Interviewer: The target is a limonene-1,2-epoxide hydrolase domain-containing protein: MMTNRDQALAFIELWSRRDLDAILAAMTDDCFYHNIPWPPLVGRDAIREGLAMFVGDAEAIDWRVLHAAETPDGAVLTERLDRFLIKGQWIEMPVMGTFELRDGLIARWRDYFDAAQFQQAMAALA

The starting minibinder is: SNMRERIRFFLKFWNISLPFYRAALEQAKAAGSSKEEIDALQDGLNEVEKAIEEALEMHEIYSQ

Structure prediction before any mutation:
């Protein structure tokens, strides 16, 4: 029997395939997705629009889970090092993410990261 | 690293976030969200677009 933790980890692993249709299919129709430095999006259509450029531009995605825990009420908390290959260079970003599931699908997902650190990492690749 | 390439990577960063601002603004308008919420999202989108324009202008300055 898969736990919410196992389901969230499987969802994170989907990103290595860079298959946006598969990623969206693992979310509920009304999924709440919030990259904290940016505005939240609700629903697969809005989430697709938000993610299309990132998934299309990344040459590889390797999101590494360092720690994962499930709360008593079923939320999943992850500490990750999210790695992206862009124009032949790897970018690594520390991320804390939270996931809530409904019927085996991601219903709410928040990723906390430092947007200024991300911007600086992008600039340093030059 | 040279300044031209740093500016190009700044553009990449801003281009990744831009669709999130646009999608959120369109969603808020379609949902009939408050003027305050729509204005805040529009302001955020305008700031991202301005950062892109400034980065493009800097790119032109440093281009050969």
């Amino acid at each position: 029997m898969m736990t919410n933790r196992d389901q969230a980890l499987a969802f994170i692993e989907l990103w290595s395939r860079r298959d946006l249709d598969a990623i969206l299919a693992a979310m509920t129709d009304d999924c709440f997705y919030h990259n904290i430095p940016w505005p939240p999006l609700v629903g697969r259509d809005a989430i697709r629009e938000g993610l299309a450029m990132f998934v299309g531009d990344a040459e590889a995605i390797d999101w590494r889970v360092l720690h994962a825990a499930e709360t008593p009420d079923g939320a999943v908390l992850t500490e990750r090092l999210d790695r992206f290959l862009i124009k032949g260079q790897w970018i690594e970003m520390p991320v804390m993410g939270t996931f809530e599931l409904r019927d085996g699908l991601i219903a709410r997902w928040r990723d906390y990261f430092d947007a200024a650190q991300f911007q600086q990492a992008m600039a340093a690749l030059a | 690293s040279n300044m031209r390439e740093r500016i190009r990577f700044f553009l990449k960063f801003w281009n990744i976030s831009l669709p999130f601002y646009r999608a959120a603004l369109e969603q808020a308008k379609a949902a009939g969200s408050s003027k305050e919420e729509i204005d805040a999202l529009q302001d955020g989108l305008n700031e991202v677009e301005k950062a892109i324009e400034e980065a493009l202008e800097m790119h032109e300055i440093y281009s050969q």

Designer: The structures, and every verdict on whether a swap helps, harms or preserves binding, are computed rather than measured.

Interviewer: What happens with lysine in place of the binder's Arg8 and tyrosine in place of its Phe13?

Designer: Predicted binding is far stronger, making this mutant the running best. Tyr13 keeps phenylalanine's contacts with target Phe118 and Gln119, reaches Met122 and hydrogen-bonds to Trp38. Neither residue at position 8 steadily touches the target, so the added hydroxyl is the likelier cause.

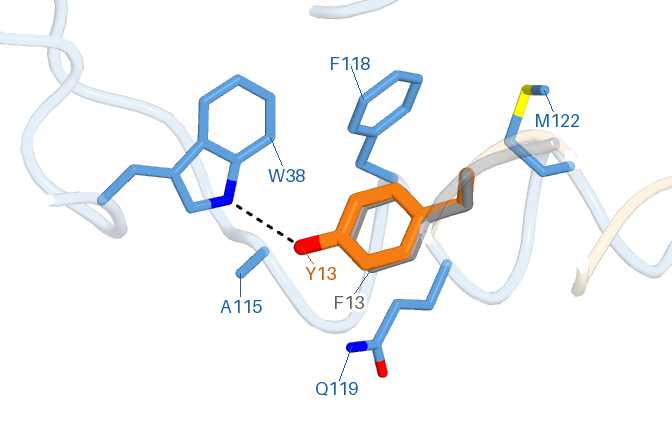
Tyrosine (orange) in place of Phe13 (gray), with target Trp38, Phe118, Gln119 and Met122 (blue). Here and below, any dashes link polar atoms that lie close in one sampled model; the description keeps to bonds found in a majority of the models.

Interviewer: And phenylalanine in place of Tyr13, with methionine in place of Ala23?

Designer: That mutant is predicted to bind more weakly. Position 13 loses its hydrogen bond to target Trp38, while position 23 trades target Leu41 for Ala46 and Glu49. Either swap could contribute.

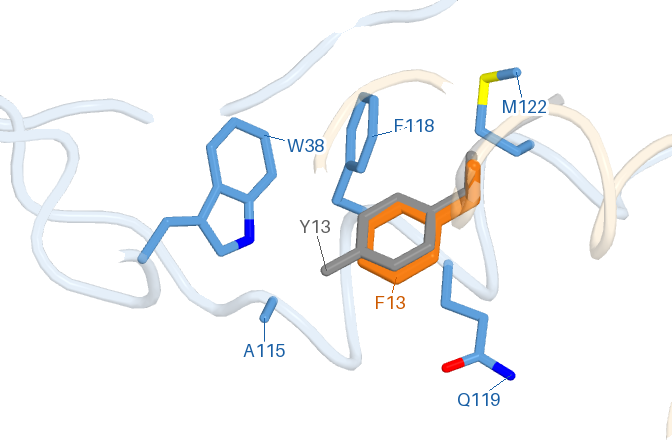
Phenylalanine in place of Tyr13, near target Trp38 and Phe118.

Interviewer: Suppose phenylalanine in place of Tyr13 comes with lysine in place of Arg6?

Designer: Predicted binding is again weaker. Lys6 touches target Ala123 just as arginine does, which points to the missing Tyr13 hydroxyl as the problem.

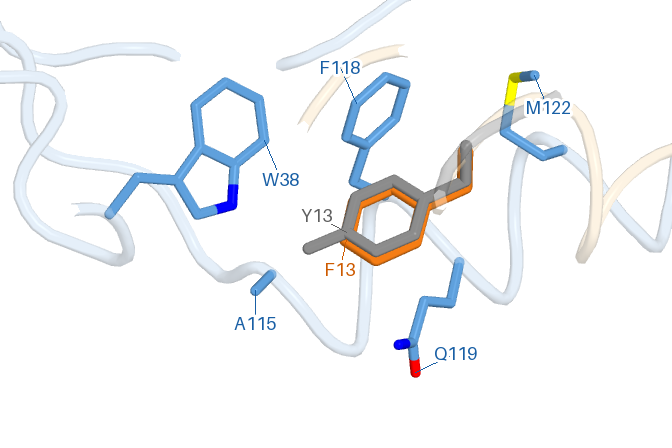
Phenylalanine in place of Tyr13, beside target Trp38, Gln119 and Met122.

Interviewer: What about methionine in place of Tyr13, also with lysine in place of Arg6?

Designer: The pair is expected to reduce affinity, so Tyr13 stays. Met13 meets target Met53 instead of the patch around Trp38 and Phe118, and Lys6 has no stable partner. A flexible chain seems a poor substitute for a hydrogen-bonding ring.

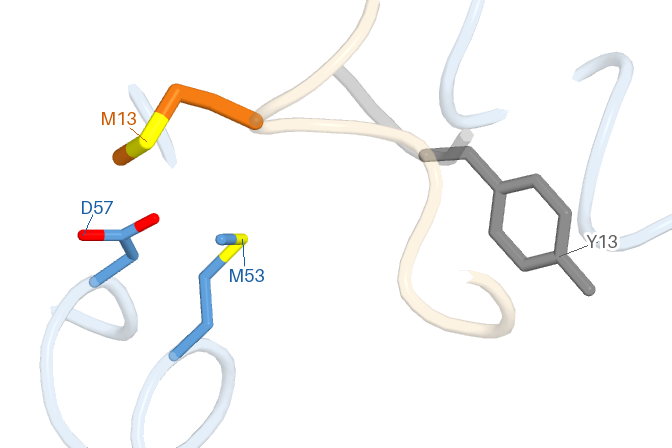
Methionine in place of Tyr13, near target Met53 and Asp57, with the old binder overlaid on the new pose.

Interviewer: Tyrosine in place of Phe9, and glycine in place of Asn15?

Designer: This mutant is far less likely to bind, by the model, and has no reliable pose to interpret. In the running best, Phe9 lies against target Gln89, Met122 and Leu125, while Asn15 grazes target Met53. Burying a hydroxyl could be costly, or glycine could loosen the binder's first helix.

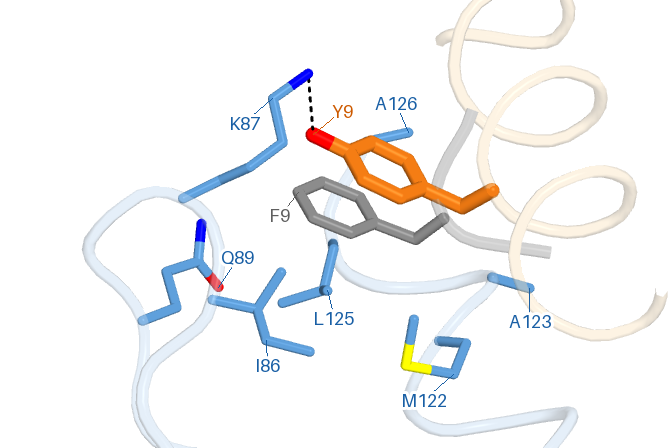
Tyrosine in place of Phe9, with target Gln89, Met122 and Leu125.

Interviewer: How about histidine in place of Phe10 and alanine in place of Ser17?

Designer: The mutant is predicted to bind more tightly, and both swaps carry forward. Position 10 loses steady contact with target Gln119, and position 17 stays against target Trp38, so contacts don't explain the gain. Alanine may suit both the helix and that aromatic neighbor better than serine.

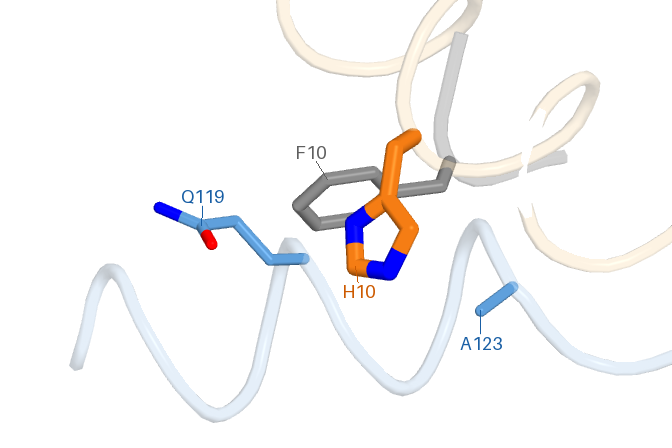
Histidine in place of Phe10, near target Gln119 and Ala123.

Interviewer: What does isoleucine in place of Lys12 do?

Designer: It is expected to enhance affinity and joins the running best. Lys12 touches target Met122 but also sits near the positive charge of target Lys87. Isoleucine settles against target Ile86 and Ile91, probably replacing repulsion with hydrophobic packing.

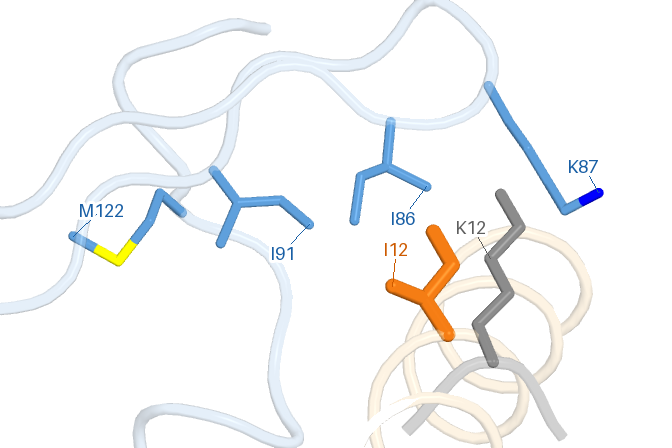
Isoleucine in place of Lys12, among target Ile86, Lys87 and Ile91.

Interviewer: And phenylalanine in place of His10, with glutamate in place of Leu56?

Designer: Predicted binding is stronger, so both are kept. In the preceding design His10 now touches target Gln119; phenylalanine adds Met122, and binder Lys8 gains a hydrogen bond to the target's Lys87 backbone. Position 56, on the second helix, has no lasting target contact either way, but may still share the credit.

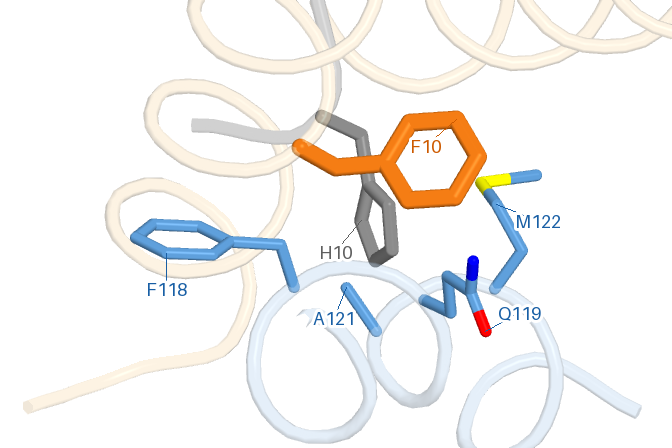
Phenylalanine in place of His10, beside target Gln119 and Met122.

Interviewer: Glycine in place of Phe10, plus tyrosine in place of Gln27?

Designer: That is predicted to bind far more weakly. Gly10 only brushes the target and may destabilize the helix. Tyr27 still touches target Val42 but lacks glutamine's hydrogen bond to its backbone. The two effects can't be separated here.

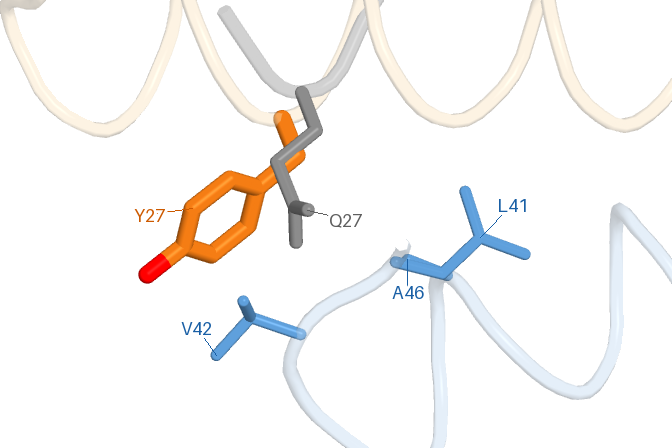
Tyrosine in place of Gln27, near target Leu41, Val42 and Ala46.

Interviewer: What follows from serine in place of Phe20 and isoleucine in place of Tyr21?

Designer: Binding is much less likely, by the model, which cannot place this mutant with confidence. Phe20 normally nestles among target Tyr33, Trp38, Leu41, Gly50 and Leu51, while Tyr21 covers target Trp38 and Pro39. Removing both rings probably strips away central packing.

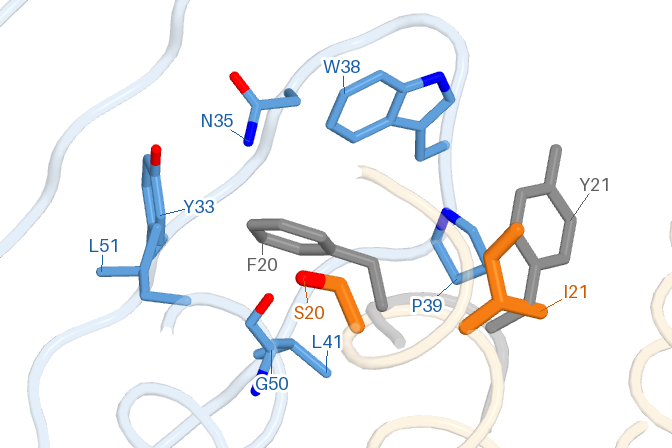
Serine in place of Phe20 and isoleucine in place of Tyr21, overlaid on the earlier pose near target Tyr33, Trp38 and Pro39.

Interviewer: Glutamate in place of Ala17, with tyrosine in place of the binder's Leu41?

Designer: Predicted binding is far weaker. These positions still touch target Trp38 and Pro39, respectively, but binder Ile12 and Ile16 lose target Ile91 and Ile86. Added bulk or charge may shift the binder.

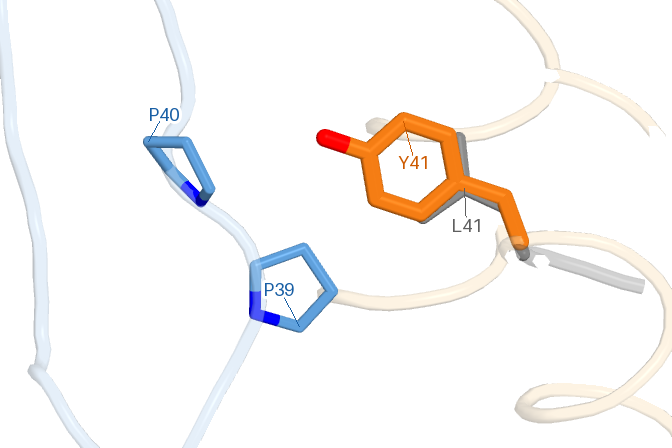
Tyrosine in place of binder Leu41, beside target Pro39 and Pro40.

Interviewer: What about aspartate in place of Phe10 alone?

Designer: Predicted affinity is about the same, and the running best stands. Aspartate just skims target Gln119, and binder Lys8 loses its hydrogen bond, suggesting that neither the ring nor that bond is essential.

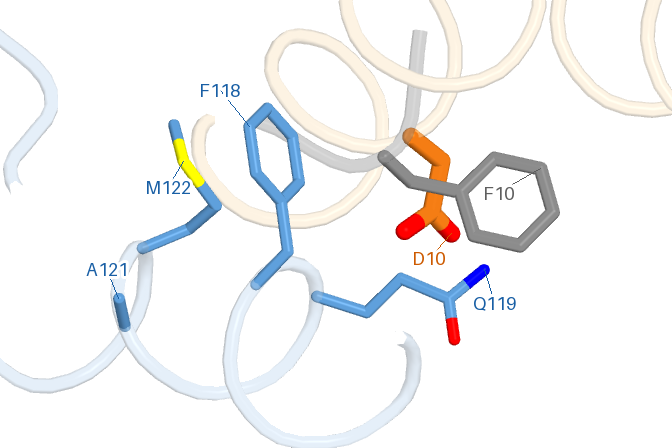
Aspartate in place of Phe10, near target Gln119 and Met122.

Interviewer: Isoleucine in place of Met3, and tryptophan in place of Tyr62?

Designer: Predicted binding hardly changes, and neither is kept. Ile3 preserves the contact with target Leu125 while Trp62 loses it, so this edge appears tolerant.

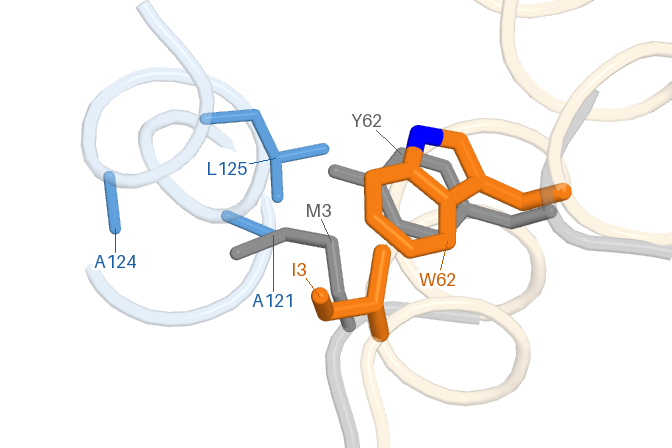
Isoleucine in place of Met3 and tryptophan in place of Tyr62, with target Ala124 and Leu125.

Interviewer: How does methionine in place of Phe9 fare with leucine in place of Ala17?

Designer: Together they are expected to reduce affinity sharply. Position 9 moves from target Gln89 and Phe118 to Lys87, Met122 and Ala126. Leu17 still meets target Trp38, but binder Tyr13 loses its hydrogen bond there. Crowding at 17 is plausible, though not isolated.

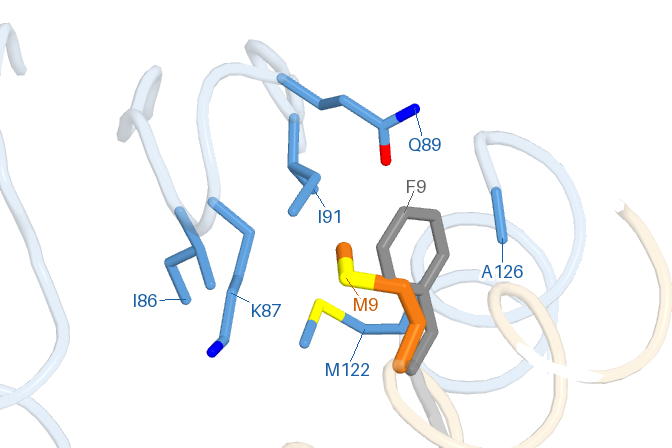
Methionine in place of Phe9, near target Lys87, Met122 and Ala126, with the old binder overlaid on the new pose.

Interviewer: And leucine in place of Ala24?

Designer: By the model, that mutant is far less likely to bind, and no trustworthy pose emerges. Ala24 rests against target Pro39, where there is probably no room for leucine.

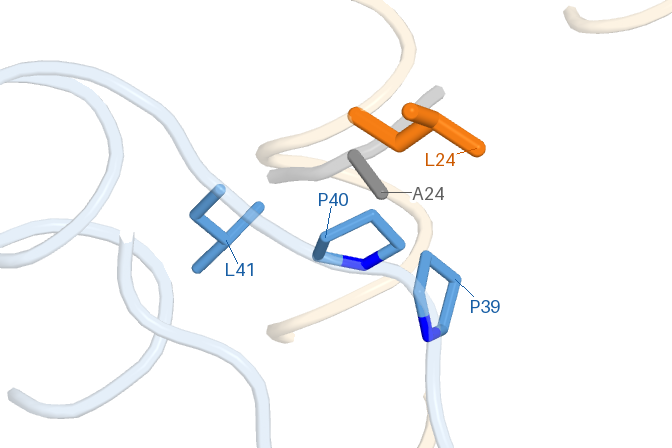
Leucine in place of Ala24, beside target Pro39, Pro40 and Leu41.

Interviewer: Valine in place of Phe10?

Designer: Expected affinity is essentially unchanged, so Phe10 stays. Valine only grazes target Phe118, Ala121 and Met122, again suggesting that close packing here is optional.

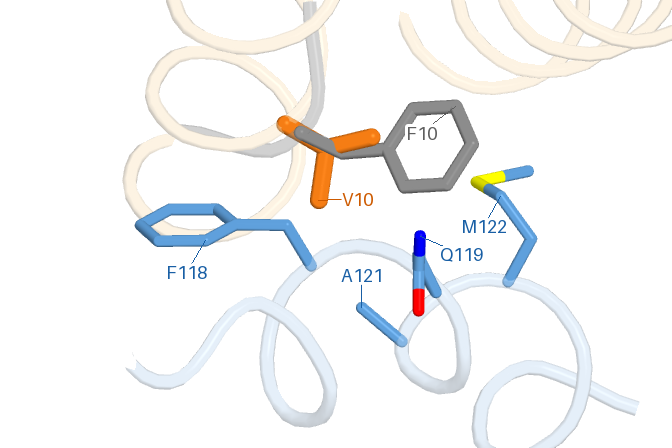
Valine in place of Phe10, near target Phe118, Ala121 and Met122.

Interviewer: What about isoleucine in place of Phe9 and methionine in place of Gln27?

Designer: This mutant is predicted to bind about as tightly and isn't adopted. Ile9 retains target Gln89 and Phe118. Met27 gives up the hydrogen bond but lies against target Leu41 and Val42, which may compensate.

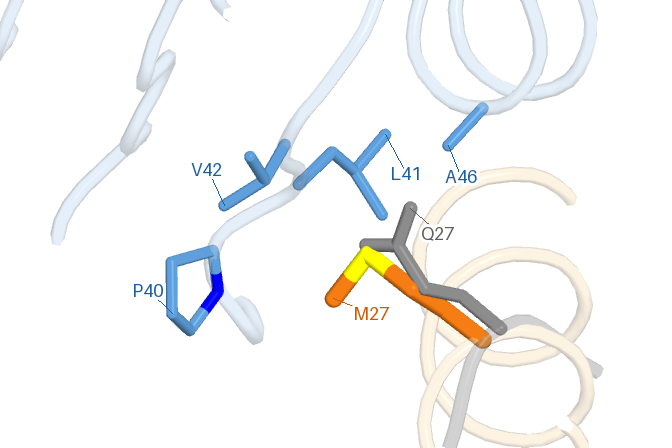
Methionine in place of Gln27, beside target Leu41 and Val42.

Interviewer: Isoleucine in place of Phe10, with phenylalanine in place of Tyr62?

Designer: Predicted binding stays level, leaving the running best unchanged. Ile10 keeps target Gln119 but not Met122, and Phe62 lets go of target Leu125, apparently at little cost.

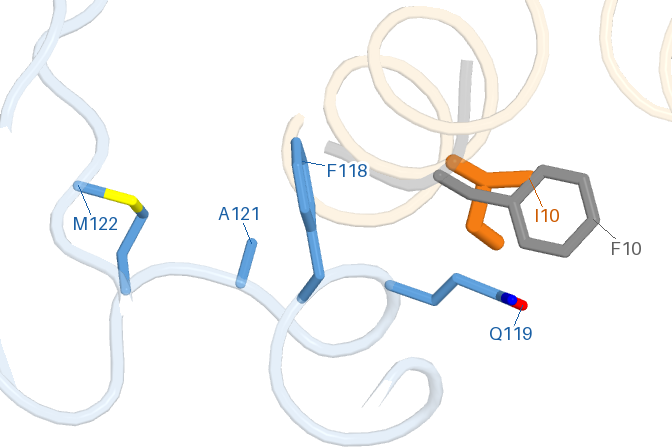
Isoleucine in place of Phe10, near target Gln119 and Met122.

Interviewer: Which design is best overall?

Designer: The one carrying Lys8, Ile12, Tyr13, Ala17 and Glu56, which is predicted to bind far more tightly than the start: SNMRERIKFFLIYWNIALPFYRAALEQAKAAGSSKEEIDALQDGLNEVEKAIEEAEEMHEIYSQ

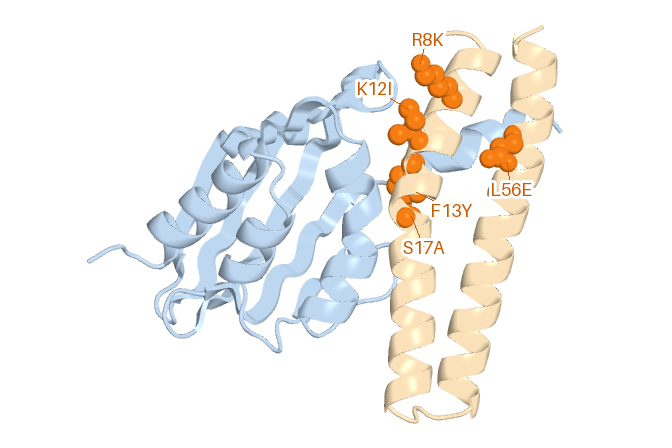
The final complex, with the target pale blue, the binder pale orange and side chains that differ from the start as orange spheres.

Interviewer: So what does this target want from a binder?

Designer: The predictions favor a largely hydrophobic helix face around target Trp38. On the binder, that means tyrosine at 13 for packing and a hydrogen bond, aromatic rings at 20 and 21, and small residues at 24 and probably 17. Isoleucine suits position 12, joining Ile16 against target Ile86. Position 9 accepts phenylalanine or isoleucine, and 27 glutamine or methionine, while 3, 10 and 62 allow some variety.

The predictions argue against a positive charge at 12, losing the hydroxyl at 13 and adding bulk at 24. Glycine within the first helix and larger residues at binder positions 17 and 41 also look risky, though that evidence comes only from paired swaps.